# Nanobody design against Actinoplanes immunity protein 53

Target, immunity protein 53 of a polymorphic toxin system from Actinoplanes (possibly a single domain): MDFPLRELAPALTARARTWQVLGFAWTIGPVRANGDKPVVKAEFESAGLVGDLMIWVSGEAELSTIRLTDDRVVNKHYDLTTVDDLGVLLDELVLLLTDGTVPDAAMVSRYPSHPV

Starting binder, a 125-residue nanobody (VHH): DVQLVESGGGLVQPGGSLRLSCAASGRNYRFPLSGWFRQAPGKAREFVVAINLFGTTYDAVSLEGRFTISRDNAKNTVYLQINSLRPEDTAVYYCASSRTLARRKVSAEDLYGYWGQGTLVTVSS

Folding the sequences together gives this model.
């Protein structure tokens, strides 16, 4: 059964006051039918943060944030089964952005400022 | 509000070399994963090579190591060095980038949310 990609926009809208307080808004792209694995992407940008969320119909999801003051990168892979699982993802993001709590199983790294 | 612009394409002779560049423009140019794809006339677009923010590279095995990716984060630019050019390397080359750090299946096009317009490389026979 495919993950309902159209539920991303309502889930983000349900937390609109949170995003307003944090000082950004999401840009949600269209669902892209790309071969047999459609995907949706949403992103946000503020003066101090950039973030990206990709979700495929398989339920695979990738959440990425970059804190621009020190280039801290936080990445987490999710396997979403239900819309409630998306809610958990968004709640973890809110905690990360409000008090710095890194989600369990997330990867933390630093975006290099020099050639690699 | 981010654009990727390829440059460096052109006409080259077999056995020659060429370096392609992909400059990111706009405010939020940080990409944990960047790569190159190519599309020859009449063929599906195919993965060439990718590099992540740690410097780990991923290459298509069929290209025999002739394609080397590198990145210069100070210039927000990703490079593709193509050596020992063959007529079958004739294609439009696209750079692609993702804000997602993935370590598996980096050859999948849908992982990449940002694409350039492409630069044509023609290898004369």
């Amino acid at each position: 059964m495919d993950f309902p990609l159209r539920e991303l926009a309502p889930a983000l809208t349900a937390r609109a006051r949170t995003w307003q307080v944090l000082g950004f808004a999401w840009t949600i792209g269209p669902v892209r039918a790309n071969g047999d694995k459609p995907v949706v992407k949403a992103e946000f940008e503020s003066a101090g943060l950039v973030g990206d969320l990709m979700i495929w119909v398989s339920g695979e999801a990738e959440l990425s944030t970059i804190r621009l003051t020190d280039d801290r990168v936080v990445n987490k892979h999710y396997d979403l089964t239900t819309v409630d699982d998306l809610g958990v993802l968004l709640d973890e993001l809110v905690l990360l952005l409000t008090d710095g709590t890194v989600p369990d199983a997330a990867m933390v790294s630093r975006y290099p400022s020099h050639p690699v | 509000d981010v654009q990727l612009v390829e440059s460096g394409g052109g006409l080259v002779q077999p056995g020659g070399s060429l370096r392609l560049s992909c400059a990111a423009s706009g405010r939020n140019y940080r990409f944990p994963l960047s790569g190159w794809f190519r599309q020859a006339p009449g063929k599906a677009r195919e993965f060439v090579v990718a590099i992540n923010l740690f410097g780990t590279t991923y290459d298509a095995v069929s290209l025999e190591g002739r394609f080397t990716i590198s990145r210069d984060n100070a210039k927000n630019t990703v490079y593709l060095q193509i050596n020992s050019l063959r007529p079958e390397d004739t294609a439009v080359y696209y750079c692609a980038s993702s804000r997602t750090l993935a370590r598996r299946k980096v050859s999948a096009e849908d992982l990449y949310g940002y694409w350039g317009q492409g630069t044509l490389v023609t290898v004369s026979s």

The site lay mostly on the target's strands. Binder CDR1 met target E45, I66, D71 and Y111, CDR2 met V73, M107 and S109, and CDR3 reached residues including M54, W56, E62 and N75. Numbering is sequential along each chain and follows no antibody scheme.

None of these binders was made or tested; all structures and binding effects were computed. Each candidate was built on the parent sequence, meaning the best design up to that point.

## 1. P32L

Binder P32, in CDR1, only grazed target Y111. Predicted binding by the P32L variant surpassed that of the starting binder, and it became the parent sequence. L32 packed against Y111, while binder L53 shifted from target V73 to P112. The longer nonpolar side chain probably covered the tyrosine ring better than proline could.

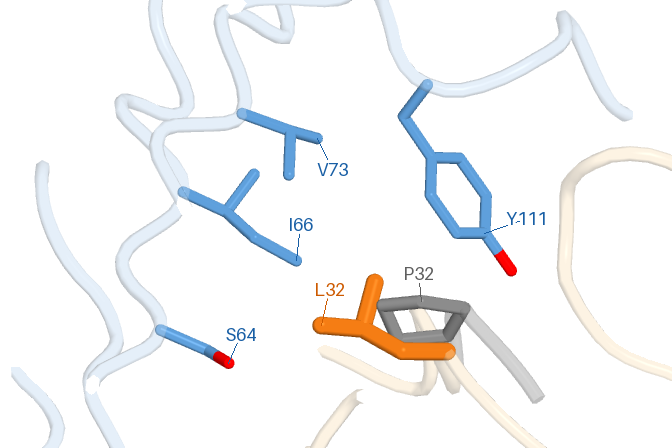
P32L beside target S64, I66, V73 and Y111, with the old side chain gray, the new one orange and target residues blue. Each close-up shows one of several predicted models, with close polar atoms joined by dashes; the discussion ignores those that don't recur across predictions.

## 2. L101P

In CDR3, binder L101 rested on target N75 and made a backbone hydrogen bond to S64. Computed binding for L101P was about unaltered, so the parent sequence stayed. P101 kept the N75 contact but not the hydrogen bond, and binder R99 bonded to S64 instead. Binder R104 gained target W56 while F54 lost M107 and L111 lost M54, so gains and losses may have cancelled.

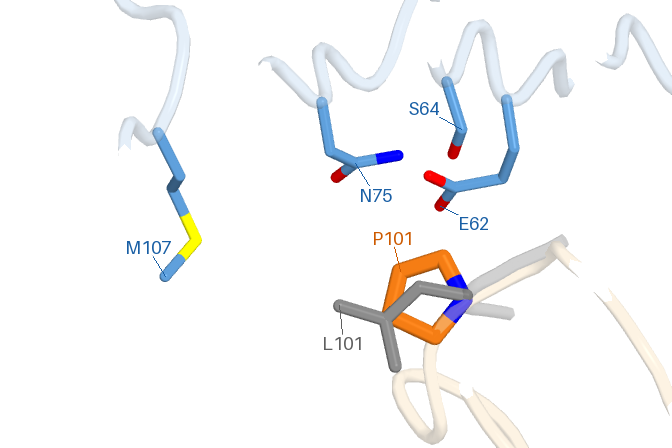
L101P with target E62, S64, N75 and M107.

## 3. L111F

Binder L111, in CDR3, lay against target M54 and W56. According to the prediction, L111F made the binder no better or worse at holding the target, and it was not kept. F111 touched the same residues, and binder R99 picked up target V50. This hydrophobic patch apparently accepted a ring without rewarding the extra bulk.

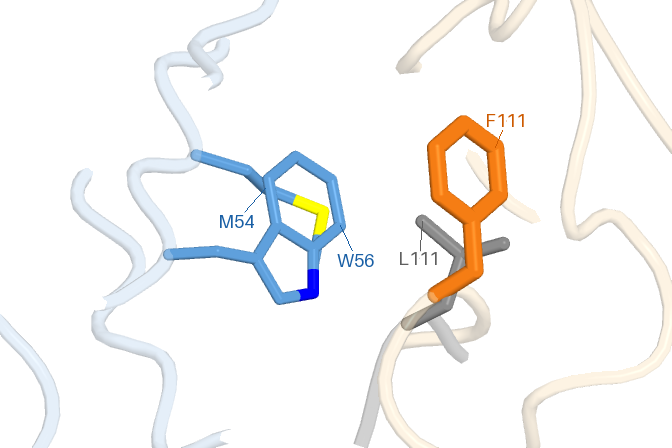
L111F against target M54 and W56.

## 4. A102R

Binder A102, in CDR3, made little contact with target E62. Modelled binding by the A102R variant exceeded that of the parent sequence, and the substitution was carried forward. R102 formed salt bridges with target E60 and E62 and packed against W56 and E62. Arginine's reach and positive charge likely suited this acidic pair well enough to outweigh the nearby like charge of target K37.

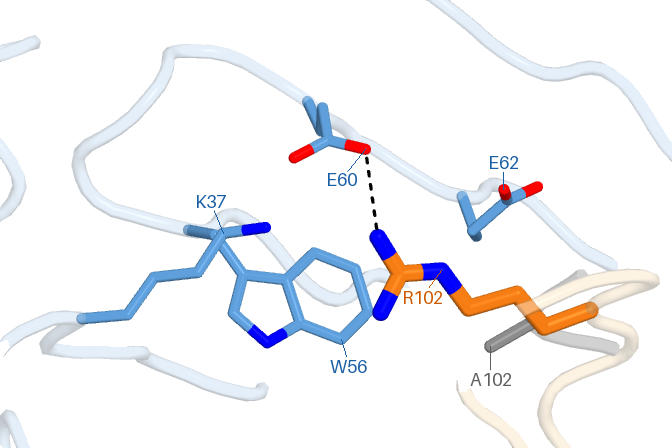
A102R among target K37, W56, E60 and E62.

## 5. S107G

Binder S107, in CDR3, had no lasting contact with the target. The computation gave tighter binding for S107G, which joined the parent sequence. G107 made no steady contact either, but binder K105 gained a salt bridge to target D36, and D110 a hydrogen bond to the A33 backbone. Binder R104 also came near the like charge of target K37. Glycine allows backbone angles that other residues resist, so it may have let the loop settle differently.

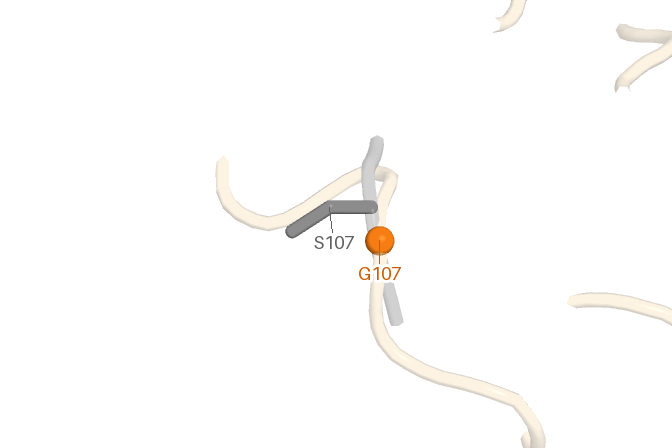
S107G, with no target residue near enough to be drawn.

## 6. A108Q

Binder A108, the next CDR3 residue, also made no steady target contact. A108Q was predicted to make the binder worse at holding the target and was dropped. Q108 hydrogen-bonded to target N34 and W56, but the links from binder K105 to target D36 and from D110 to A33 disappeared. Fitting the larger side chain may have displaced the loop at a cost its new bonds did not repay.

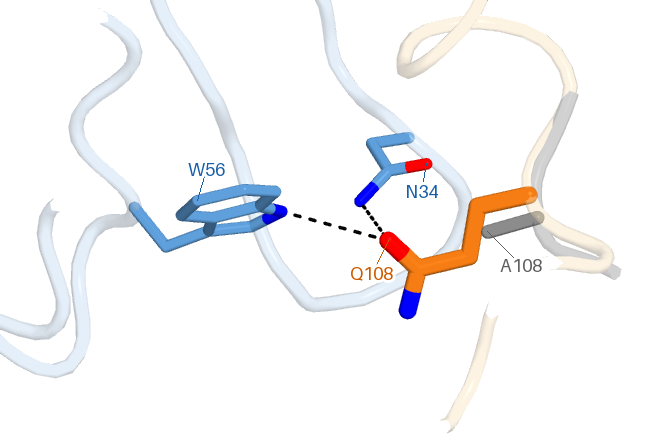
A108Q beside target N34 and W56.

## 7. F31L+D110S+L111T

Binder F31, in CDR1, made a backbone hydrogen bond to target Y111. In CDR3, D110 lay against target R32, A33, N34 and V39, bonding to the backbone of A33 and N34, and L111 covered M54 and W56.

Predicted binding by F31L+D110S+L111T fell far behind that of the parent sequence, which was retained. No reliable pose emerged, so new contacts could not be read. Smaller polar residues at 110 and 111 may have weakened the packing, but the candidate did not separate its substitutions.

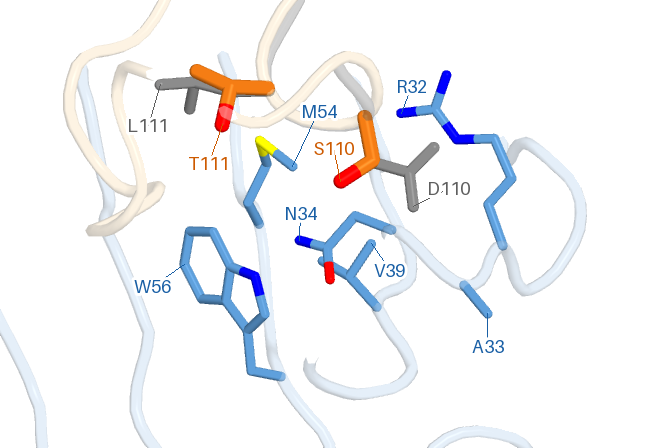
D110S and L111T laid onto the parent's pose, with target R32, A33, N34, V39, M54 and W56.

## 8. R103P

Binder R103, in CDR3, only brushed target M107. Computed binding for R103P was much weaker, and the candidate was set aside. P103 had no steady contact. Binder K105 lost target D36, and D110 lost R32 and its bond to A33, although R99 gained a backbone bond to S64. Since the arginine touched so little, proline's restricted backbone probably did the harm by reshaping the loop.

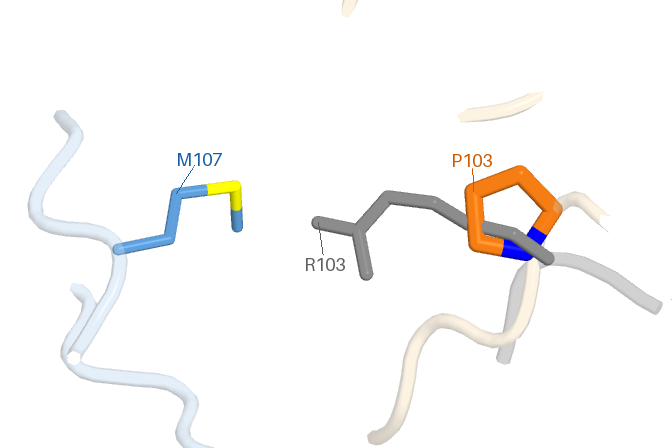
R103P near target M107.

## 9. R99H+T100N+D110R

In CDR3, binder R99 formed a salt bridge with target E45 and packed on V50 and D52. T100 hydrogen-bonded to D52 and touched M54 and E62, while D110 lay against R32, A33, N34 and V39.

According to the prediction, R99H+T100N+D110R left the binder far worse at holding the target, and it was discarded. The modelled pose was too uncertain to interpret. Mostly neutral histidine would replace the salt bridge poorly, and R110 would bring positive charge near target R32 and K37, but neither explanation was isolated.

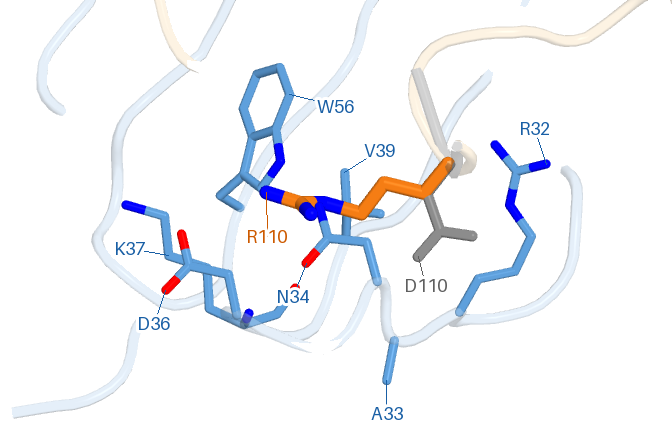
D110R laid onto the parent's pose, with target residues including R32, N34, D36, K37 and W56.

## 10. F54H

Binder F54, in CDR2, packed against target M107 and S109. Predicted binding by the F54H variant trailed that of the parent sequence by a wide margin, so F54 stayed. The binder adopted a different pose, with H54 hydrogen-bonded to target D71 and the L68 backbone. A nonpolar ring on the methionine may have helped fix the original orientation in a way the more polar histidine could not.

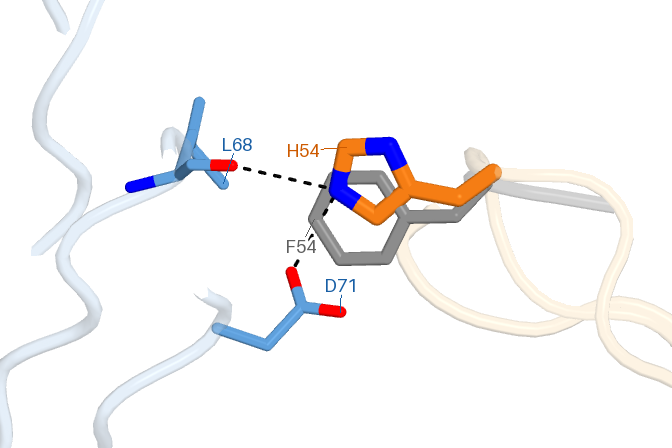
F54H with target L68 and D71, the old binder laid onto the new pose.

## 11. F31L

This candidate changed only binder F31, the CDR1 residue whose backbone bonded to target Y111. Weaker binding was computed for F31L, and it was not adopted. L31 made the same bond, so the contacts did not explain the loss. The ring may have supported the shape of CDR1. The drop was smaller than in candidate 7, suggesting that D110S, L111T or both had added to that one.

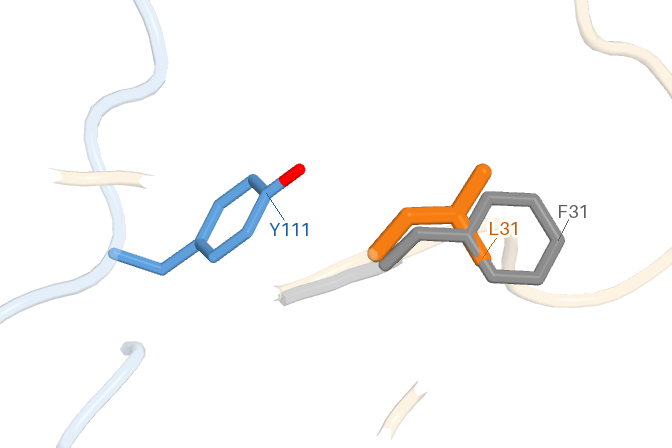
F31L beside target Y111.

## 12. R104N+K105D+D110P

In CDR3, binder R104 formed a salt bridge with target E60, and K105 with D36, but both sat near the positive K37. D110 packed along target R32, A33, N34 and V39 and bonded to the backbone there.

R104N+K105D+D110P was predicted to make the binder better at holding the target, and all were carried forward. N104 hardly touched E60, D105 formed a salt bridge with K37, and P110 packed on R32, N34 and V39 without the hydrogen bonds. Elsewhere, binder L32 gained target I66 and L111 lost W56. Turning repulsion at K37 into attraction was a plausible benefit, though no substitution could be credited alone. The earlier bonds to D36 and A33 were evidently dispensable in this combination.

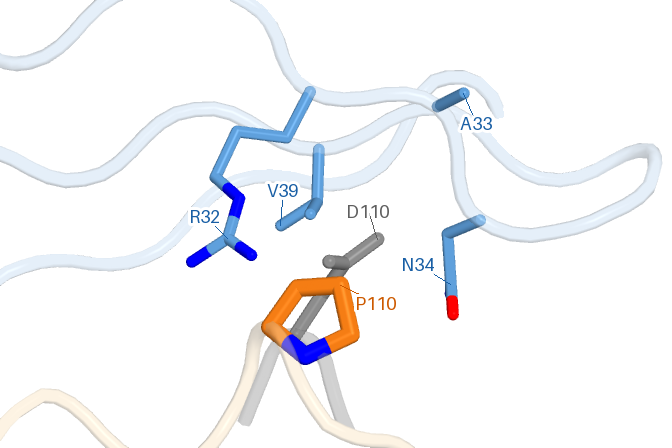
D110P against target R32, A33, N34 and V39.

## 13. L101T

Binder L101, in CDR3, still rested on target N75. Modelled binding by the L101T variant trailed that of the parent sequence, and leucine was kept. T101 only skimmed target E62, S64 and N75, although binder L111 regained W56. Leucine and proline had both packed on N75, suggesting that this nonpolar contact mattered and that the small, polar threonine could not supply it.

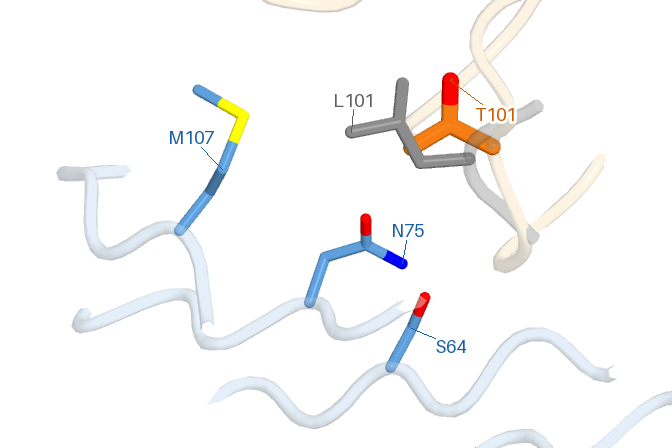
L101T with target S64, N75 and M107.

## 14. R30K+F31I+R99K

In CDR1, binder R30 formed a salt bridge with target D71 and packed on I66, L68 and Y111, while the F31 backbone bonded to Y111. In CDR3, R99 paired with target E45 and touched V50 and D52.

The computation gave far weaker binding for R30K+F31I+R99K, leaving the parent sequence in place. K30 kept D71 and Y111 but lost I66 and L68, I31 kept the backbone bond, and K99 retained only V50. Lysine preserved the charge but seemed unable to replace arginine's broad, flat tip. Losing the F31 ring may also have contributed, as in candidate 11.

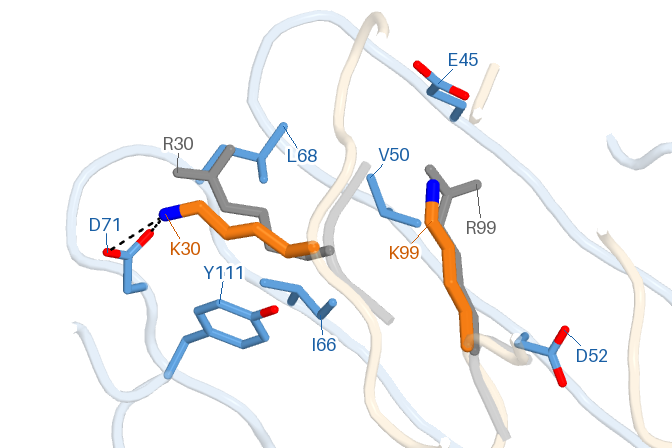
R30K and R99K with target E45, V50, D52, I66, L68, D71 and Y111.

## 15. L53I

Binder L53, in CDR2, lay against target V73 and P112. According to the prediction, L53I held the target about as well as the parent sequence, which was unchanged. I53 kept P112 and traded V73 for Y111, apparently an even exchange of hydrophobic contacts.

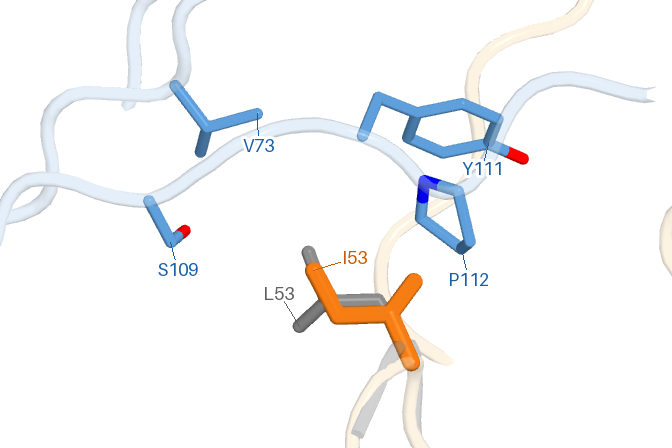
L53I among target V73, S109, Y111 and P112.

## 16. Y29I+R102D+E109Q

Binder Y29, in CDR1, grazed target Y111, and E109, in CDR3, grazed R32. R102 packed on target W56 and bridged E60 and E62, close to K37.

Predicted binding by Y29I+R102D+E109Q lagged far behind that of the parent sequence, and it was not kept. No dependable pose was found. An aspartate facing the glutamates was the likeliest cause, consistent with candidate 4, though the other substitutions were not tested alone.

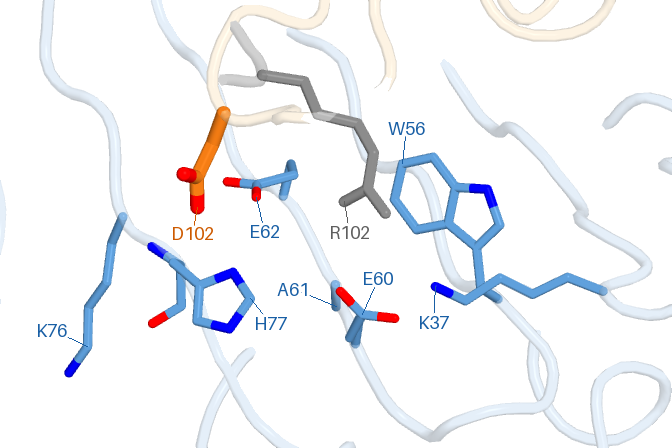
R102D laid onto the parent's pose, with target residues including K37, W56, E60 and E62.

## Final design

The best design was candidate 12, carrying P32L+A102R+S107G+R104N+K105D+D110P. Its modelled interface was confident, and its predicted binding was far better than that of the starting binder.

Final sequence: DVQLVESGGGLVQPGGSLRLSCAASGRNYRFLLSGWFRQAPGKAREFVVAINLFGTTYDAVSLEGRFTISRDNAKNTVYLQINSLRPEDTAVYYCASSRTLRRNDVGAEPLYGYWGQGTLVTVSS

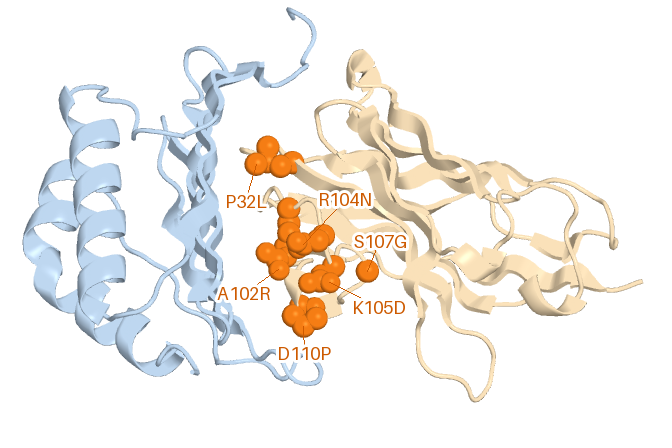
The final complex, with the target pale blue, the binder pale orange and side chains that differ from the start as orange spheres.

## What the target wants from a binder

The predictions favored arginine facing the target's acidic residues: binder R102 at E60 and E62 and, on evidence from combined substitutions, R30 at D71 and R99 at E45. Beside target K37, they favored a neutral residue at binder 104 and an acidic one at 105, tested only together with P110.

Nonpolar packing carried much of the rest: binder L32 on target I66, V73 and Y111, F54 on M107 and S109, and L101 on N75, with phenylalanine also preferred at binder 31. Binder position 53 accepted leucine or isoleucine, 101 leucine or proline, and 111 leucine or phenylalanine. Small residues, G107 and A108, suited the part of CDR3 that made no steady contact.

The predictions argued against proline at binder 103, histidine at 54, threonine at 101, leucine at 31 and glutamine at 108. Less directly, they also disfavored negative charge at 102 and lysine in place of the arginines at 30 and 99.